Engineer: The target is the ligand binding domain of a bacterial AsnC/Lrp transcription regulator: MVAAYVLIETVPGKNVKNVRGDILRIKGVKSAEYVTGPYDVVARIEAKDMTDITQIVAIKIQSIKGIAKTITLVVLT

The starting nanobody, numbered sequentially along its chain: EVQLVESGGGLVQPGGSLRLSCAASDYTYSFDSMGWYRQAPGKGREFVAAIFNGGYLDYADSVKGRFTISRDNSKNTVYLQMNSLRAEDTAVYYCAAEDATDIDADYWGQGTQVTVSS

Structure prediction before any mutation:
């Protein structure tokens, strides 16, 4: 099992409804919360291996309308 | 191997209500999401409603305000309260669940028939 936190910046000025919910619908997402600071959402994901982590972030999360940038912080054991 | 078992389907008149239940057979399984899909004859399977982590609820636009999804405290049983039923809601309703550990593992029930007819 591999875990990561994803910091997510949403597109400013647009009514970006339900980004948290869109993230939570993705398989492997354990939590997603709106936060203060330089990013807008922090998600925790868990997957079998790094290939799956990359697919969740690069393909599924990045496909959501209203996401500008992501930073992935892989959990060290 | 876990089994999802649906119940509560049946024949009901337009405007009526039904409550569907779906229970996982093995309480040791954890699911990130549980939900409902439906399939009318000759059509593709369509999303109805689901509960995700954090208690996030999602509904198809066609059922918002009429259907309510809920999950029991053990998190192995999901319910769909269907109110104000219409002929267009006639379908086989399938329970689905996503394994909390194995991203590739999805589970489906065998389906329960809901028929809305005058």
């Amino acid at each position: 099992m591999v875990a990561a936190y994803v910091l997510i910046e949403t597109v400013p000025g647009k009514n970006v409804k339900n980004v948290r919910g869109d993230i939570l619908r993705i398989k492997g997402v354990k939590s997603a919360e709106y936060v203060t600071g330089p990013y807008d959402v922090v998600a925790r994901i868990e997957a079998k291996d790094m290939t799956d982590i990359t697919q969740i972030v690069a393909i599924k999360i990045q496909s959501i309308k209203g996401i500008a940038k992501t930073i992935t912080l892989v959990v060290l054991t | 191997e876990v089994q999802l078992v649906e119940s509560g389907g049946g024949l009901v008149q337009p405007g009526g209500s039904l409550r569907l239940s779906c229970a996982a057979s093995d309480y040791t399984y954890s699911f990130d999401s549980m939900g409902w899909y439906r399939q009318a004859p000759g059509k593709g399977r369509e999303f109805v409603a689901a509960i995700f982590n954090g208690g996030y609820l999602d509904y198809a636009d066609s059922v918002k305000g009429r259907f309510t999804i809920s999950r029991d405290n053990s998190k192995n049983t999901v319910y769909l309260q269907m109110n104000s039923l219409r002929a267009e809601d006639t379908a086989v309703y399938y329970c689905a669940a996503e394994d909390a550990t194995d991203i590739d593992a999805d589970y489906w029930g065998q389906g329960t028939q809901v028929t809305v007819s005058s």

Where does it sit?

Analyst: Against the target's helical Leu24 and Arg25, loop Lys27 and strand Lys30. Binder Asp58, Asp106 and Asp32 form salt bridges with those three basic residues, respectively. All structures and effects on binding here are computed, not measured.

Engineer: True or false: F52Y in CDR2 with A100Y in CDR3 strengthens binding.

Analyst: False; predicted binding gets much weaker. Binder Phe52 originally touches target Leu24 and Arg25, and Ala100's backbone hydrogen-bonds to target Lys30. The variant has no reliable pose to explain the loss.

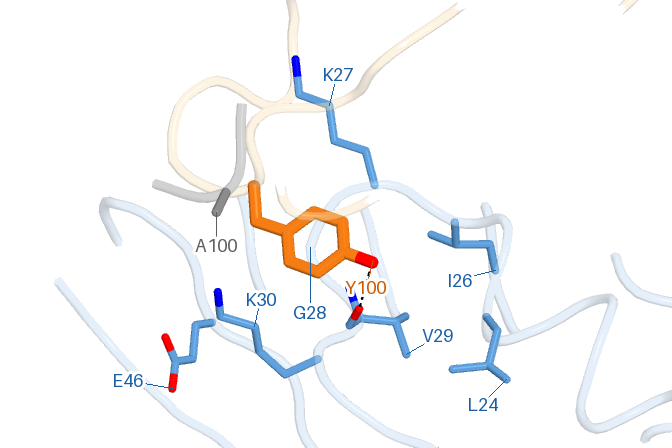
A100Y near target Lys30 and Glu46, with the old side chain gray, the new orange and target residues blue. Throughout, dashed lines are the polar contacts of just the one model drawn; the description keeps to bonds found in a majority of the models.

Engineer: If the binder carried F52Y with A105L in CDR3, would binding get stronger?

Analyst: Yes, it is predicted to, making this the running best. Binder Tyr52 keeps phenylalanine's contacts, and position 105 has no lasting contact either way. Binder Tyr56 gains a hydrogen bond to target Arg25, while Ile103 loses its backbone bond to target Lys27. The cause is unclear.

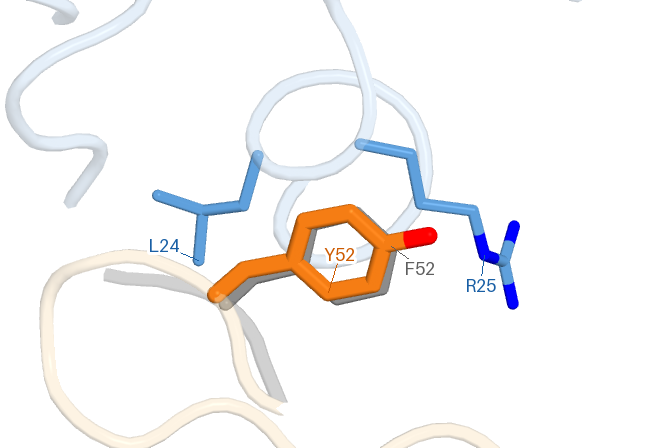
F52Y beside target Leu24 and Arg25.

Engineer: Would T101N with D102E, both in CDR3, make a stronger or weaker binder?

Analyst: Weaker, by prediction. Binder Thr101 rests against target Met1, which the more polar asparagine only grazes. Position 102 loses its faint contact with target Lys48, and binder Asp104 its salt bridge there, suggesting a looser loop.

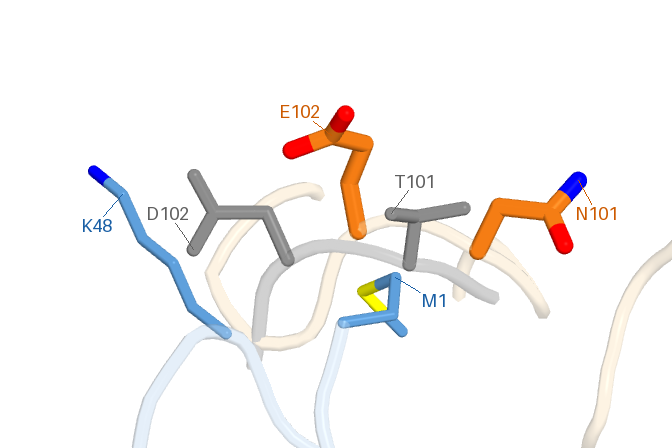
T101N and D102E near target Met1 and Lys48.

Engineer: True or false: A100Y with T101L strengthens binding.

Analyst: True, predicted binding improves, and both join the running best. Binder Tyr100 keeps the backbone bond, lies against target Lys30 and hydrogen-bonds to Glu46. Binder Leu101 reaches beyond target Met1 to Glu46 and Ala47. Binder Asp102 gains a salt bridge to target Lys48, and Ile103 recovers its backbone bond. Fuller packing probably helps, though the first variant also had Tyr52 and Tyr100, so context matters.

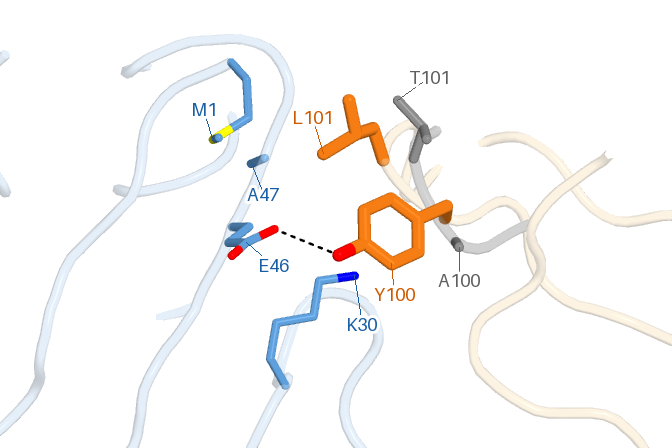
A100Y and T101L with target Met1, Lys30, Glu46 and Ala47.

Engineer: With Y52N and Y56N in CDR2, would binding get stronger?

Analyst: No, it is expected to weaken sharply, with no dependable pose. Both binder tyrosines cover target Leu24 and Arg25, and Tyr56 also touches Gly21 and hydrogen-bonds to Asn18 and Arg25. Two small polar amides may cover this helix poorly.

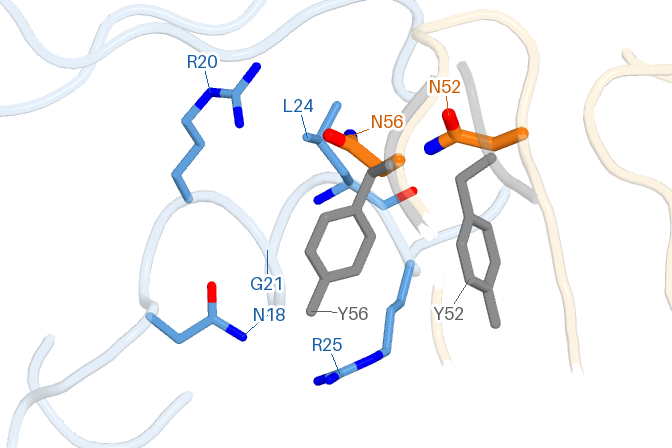
Y52N and Y56N, overlaid on the earlier pose, near target Leu24 and Arg25.

Engineer: Stronger or weaker with D102E and D104W in CDR3?

Analyst: Much weaker in the prediction, and the pose is uncertain. Both binder aspartates sit near the like-charged target Asp52, and Asp102 pairs with target Lys48. Tryptophan removes one acid, but its bulk or the longer glutamate may disturb the loop.

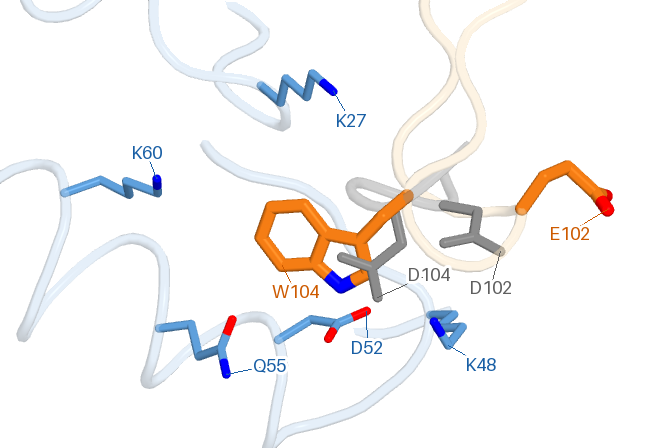
D102E and D104W, overlaid on the earlier pose, near target Lys48 and Asp52.

Engineer: True or false: Y56F with L101T strengthens binding.

Analyst: False; computed binding drops steeply, without a trustworthy pose. Phenylalanine lacks binder Tyr56's hydroxyl, and threonine offers less nonpolar surface than Leu101 to target Met1, Glu46 and Ala47. Their effects cannot be separated.

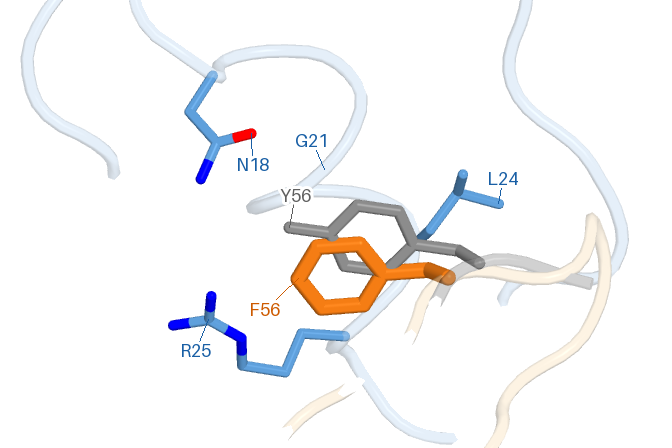
Y56F beside target Asn18, Gly21, Leu24 and Arg25.

Engineer: If the binder carried D32P in CDR1 with Y100K, would binding get stronger?

Analyst: No, predicted binding would fall greatly, and no pose is convincing. Proline removes binder Asp32's salt bridge to target Lys30, while lysine puts a positive charge where Tyr100 meets that same residue. Both could be costly.

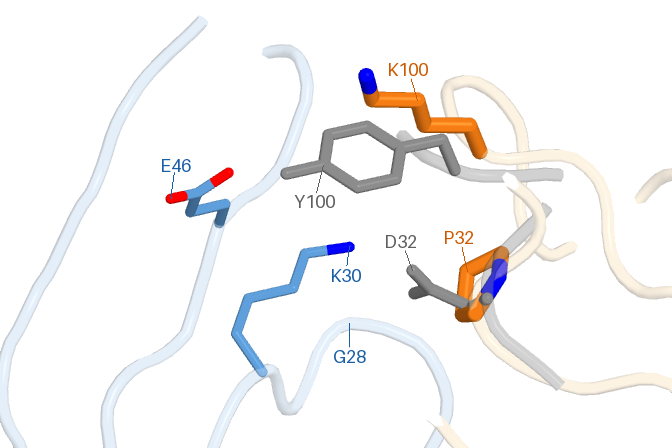
D32P and Y100K, overlaid on the earlier pose, near target Lys30 and Glu46.

Engineer: Would you call Y56K with L101M stronger or weaker?

Analyst: Far weaker, as modelled, with no settled pose. Binder Lys56 might repel target Arg25, and flexible methionine might fit target Met1 and Ala47 less well than leucine.

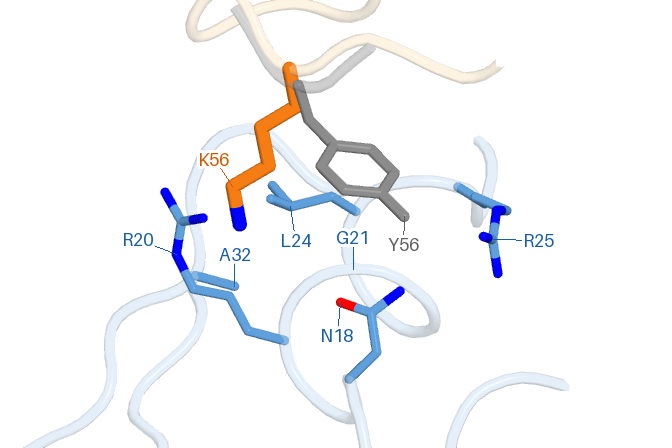
Y56K, overlaid on the earlier pose, near target Arg20, Leu24 and Arg25.

Engineer: True or false: D106E in CDR3 strengthens binding.

Analyst: False; predicted binding is essentially unchanged, so the binder keeps Asp106. Either acid forms the salt bridge to target Lys27, whose flexible side chain apparently accommodates the extra length.

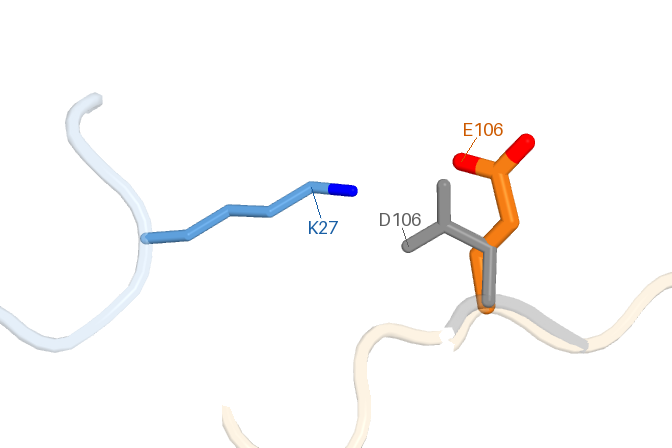
D106E beside target Lys27.

Engineer: If the binder carried Y52R, would binding get stronger?

Analyst: No, it is expected to stay about the same, and Tyr52 remains. Binder Arg52 leaves target Leu24 but lies against Arg25 despite their like charges. Binder Tyr56 loses its packing with target Arg25, and Ile103 its backbone bond. The contacts don't explain this tolerance.

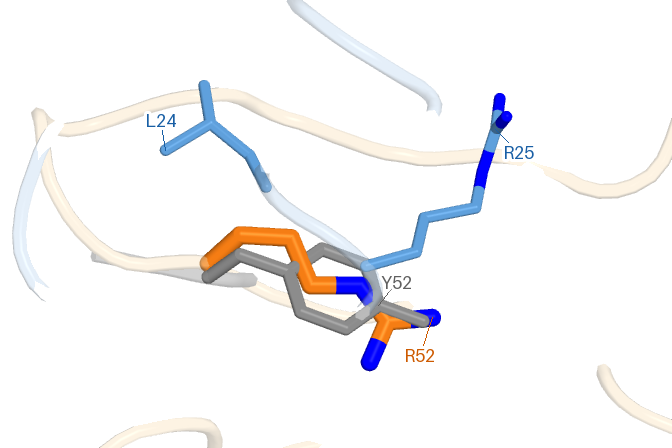
Y52R beside target Leu24 and Arg25.

Engineer: Stronger or weaker with Y56V?

Analyst: Stronger, by prediction, and it becomes the running best. Binder Val56 gives up tyrosine's hydrogen bonds and its contact with target Gly21, but still meets Leu24 and Arg25. Binder Asp32 gains a hydrogen bond to target Gly28's backbone, Asp58 packs against target Arg25, and Ile103 reaches target Gln55. Binder Tyr52 and Asn53 lose contact with target Leu24 and Lys30, respectively. A compact nonpolar side chain may let the binder settle better.

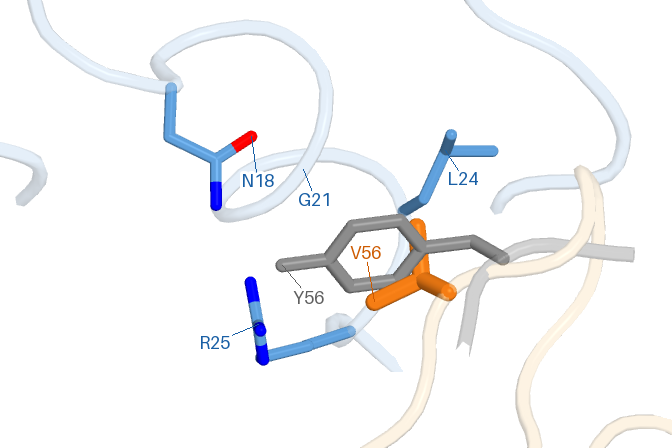
Y56V near target Asn18, Gly21, Leu24 and Arg25.

Engineer: True or false: E98K in CDR3 strengthens binding.

Analyst: False; predicted binding gets much weaker, with no credible pose. Binder Glu98 lies against target Lys27, so reversing its charge plausibly introduces repulsion.

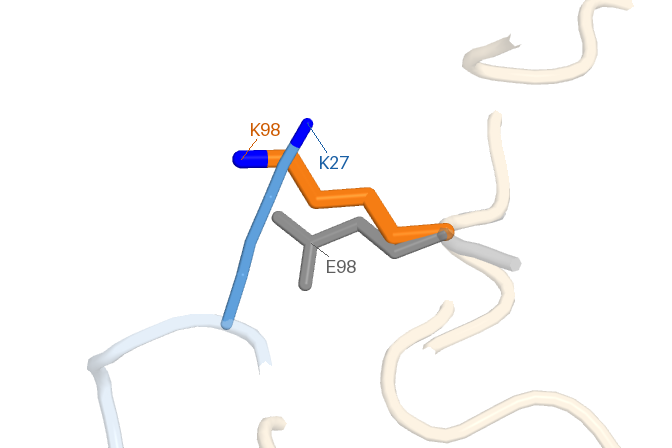
E98K, overlaid on the earlier pose, beside target Lys27.

Engineer: With Y52F and Y100A, would binding get stronger?

Analyst: No, it is predicted to weaken instead. Binder Phe52 still touches target Arg25. Ala100 keeps the backbone bond but loses tyrosine's packing with target Lys30 and Glu46 and its hydrogen bond to Glu46. That is the likelier cost, despite new backbone bonds from binder Leu101 and Ile103 to target Lys48 and Asp52.

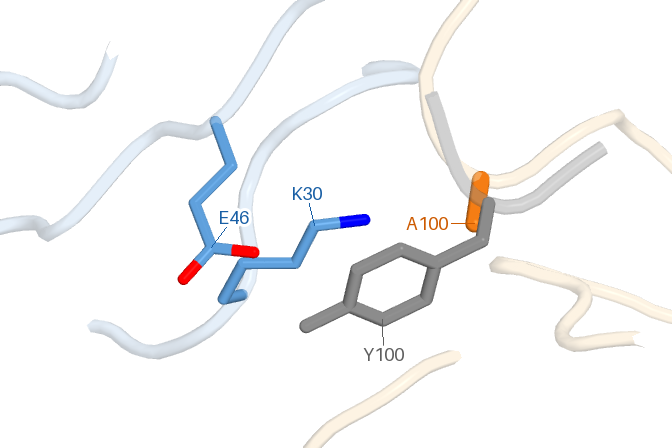
Y100A beside target Lys30 and Glu46.

Engineer: Would N53S in CDR2 with L101Y be stronger or weaker?

Analyst: Much weaker, as computed. Binder Ser53 preserves asparagine's hydrogen bond to target Val29's backbone. Binder Tyr101 retains leucine's partners and adds a backbone bond to target Lys48. These contacts don't account for the drop.

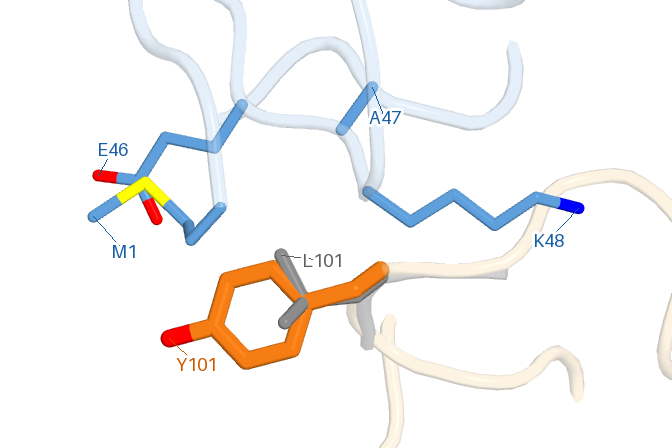
L101Y with target Met1, Glu46, Ala47 and Lys48.

Engineer: True or false: Y52W with V56W strengthens binding.

Analyst: False; predicted binding falls sharply, leaving the pose unresolved. Binder Tyr52 and Val56 both meet target Arg25, and two tryptophans may crowd that helix.

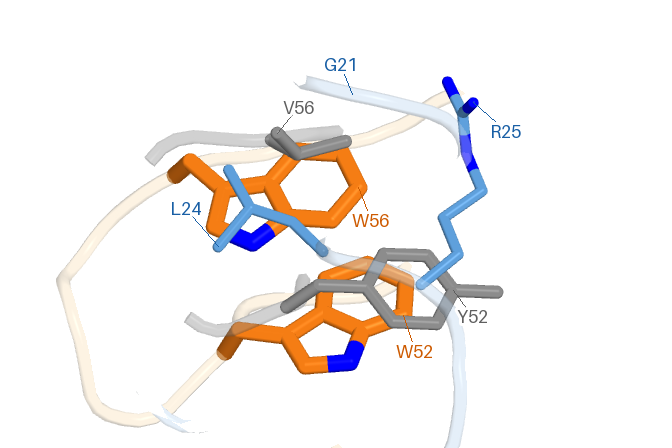
Y52W and V56W near target Gly21, Leu24 and Arg25.

Engineer: If the binder carried Y100D and D102Y, would binding get stronger?

Analyst: No, it is expected to weaken greatly, with no reliable pose. Binder Asp100 would replace a ring with a negative charge near target Glu46, while Tyr102 cannot form aspartate's salt bridge to target Lys48. Either could contribute.

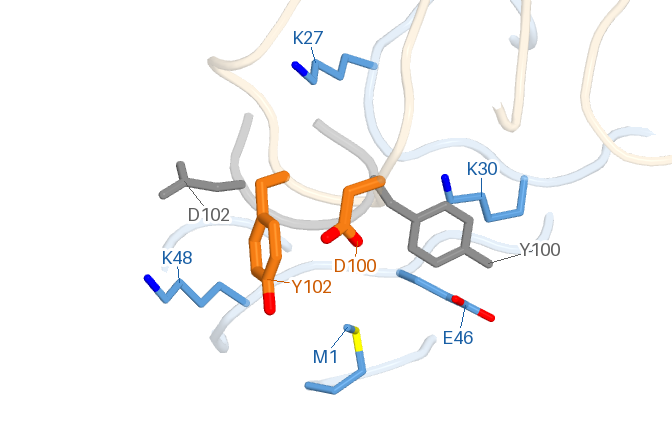
Y100D and D102Y near target Lys30, Glu46 and Lys48.

Engineer: Which design is best overall?

Analyst: The one carrying F52Y, Y56V, A100Y, T101L and A105L. Its predicted binding is far better than the start's, with moderate confidence in the interface.

Its sequence is: EVQLVESGGGLVQPGGSLRLSCAASDYTYSFDSMGWYRQAPGKGREFVAAIYNGGVLDYADSVKGRFTISRDNSKNTVYLQMNSLRAEDTAVYYCAAEDYLDIDLDYWGQGTQVTVSS

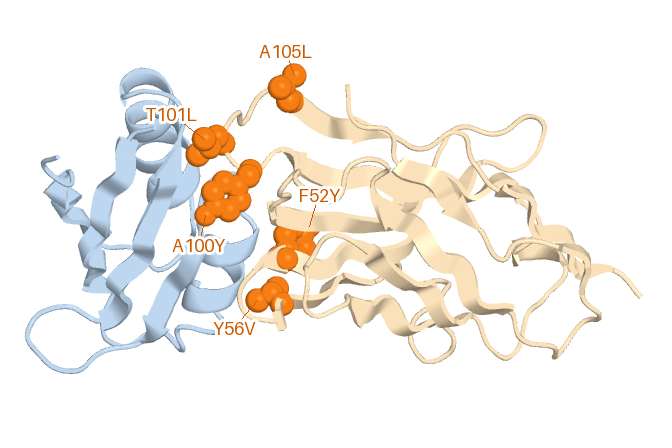
The final complex, target pale blue and binder pale orange, with changed side chains as orange spheres.

Engineer: What does this target want from a binder?

Analyst: The predictions favor acids facing its basic residues: binder Asp32 at target Lys30, Asp58 at Arg25, Asp102 at Lys48, and Glu98 plus either acid at 106 beside Lys27. They favor compact, nonpolar binder Val56 against target Leu24 and Arg25, while position 52 tolerates tyrosine or arginine. In CDR3, they favor Tyr100 with Leu101, covering target Lys30, Glu46, Met1 and Ala47. Binder Asn53 and Ile103 add hydrogen bonds at target Val29 and Lys27.

They disfavor lysine at binder position 98. Paired asparagines or tryptophans at 52 and 56 also fare badly, as do variants with a charge at 100, though those include second replacements that may share the blame.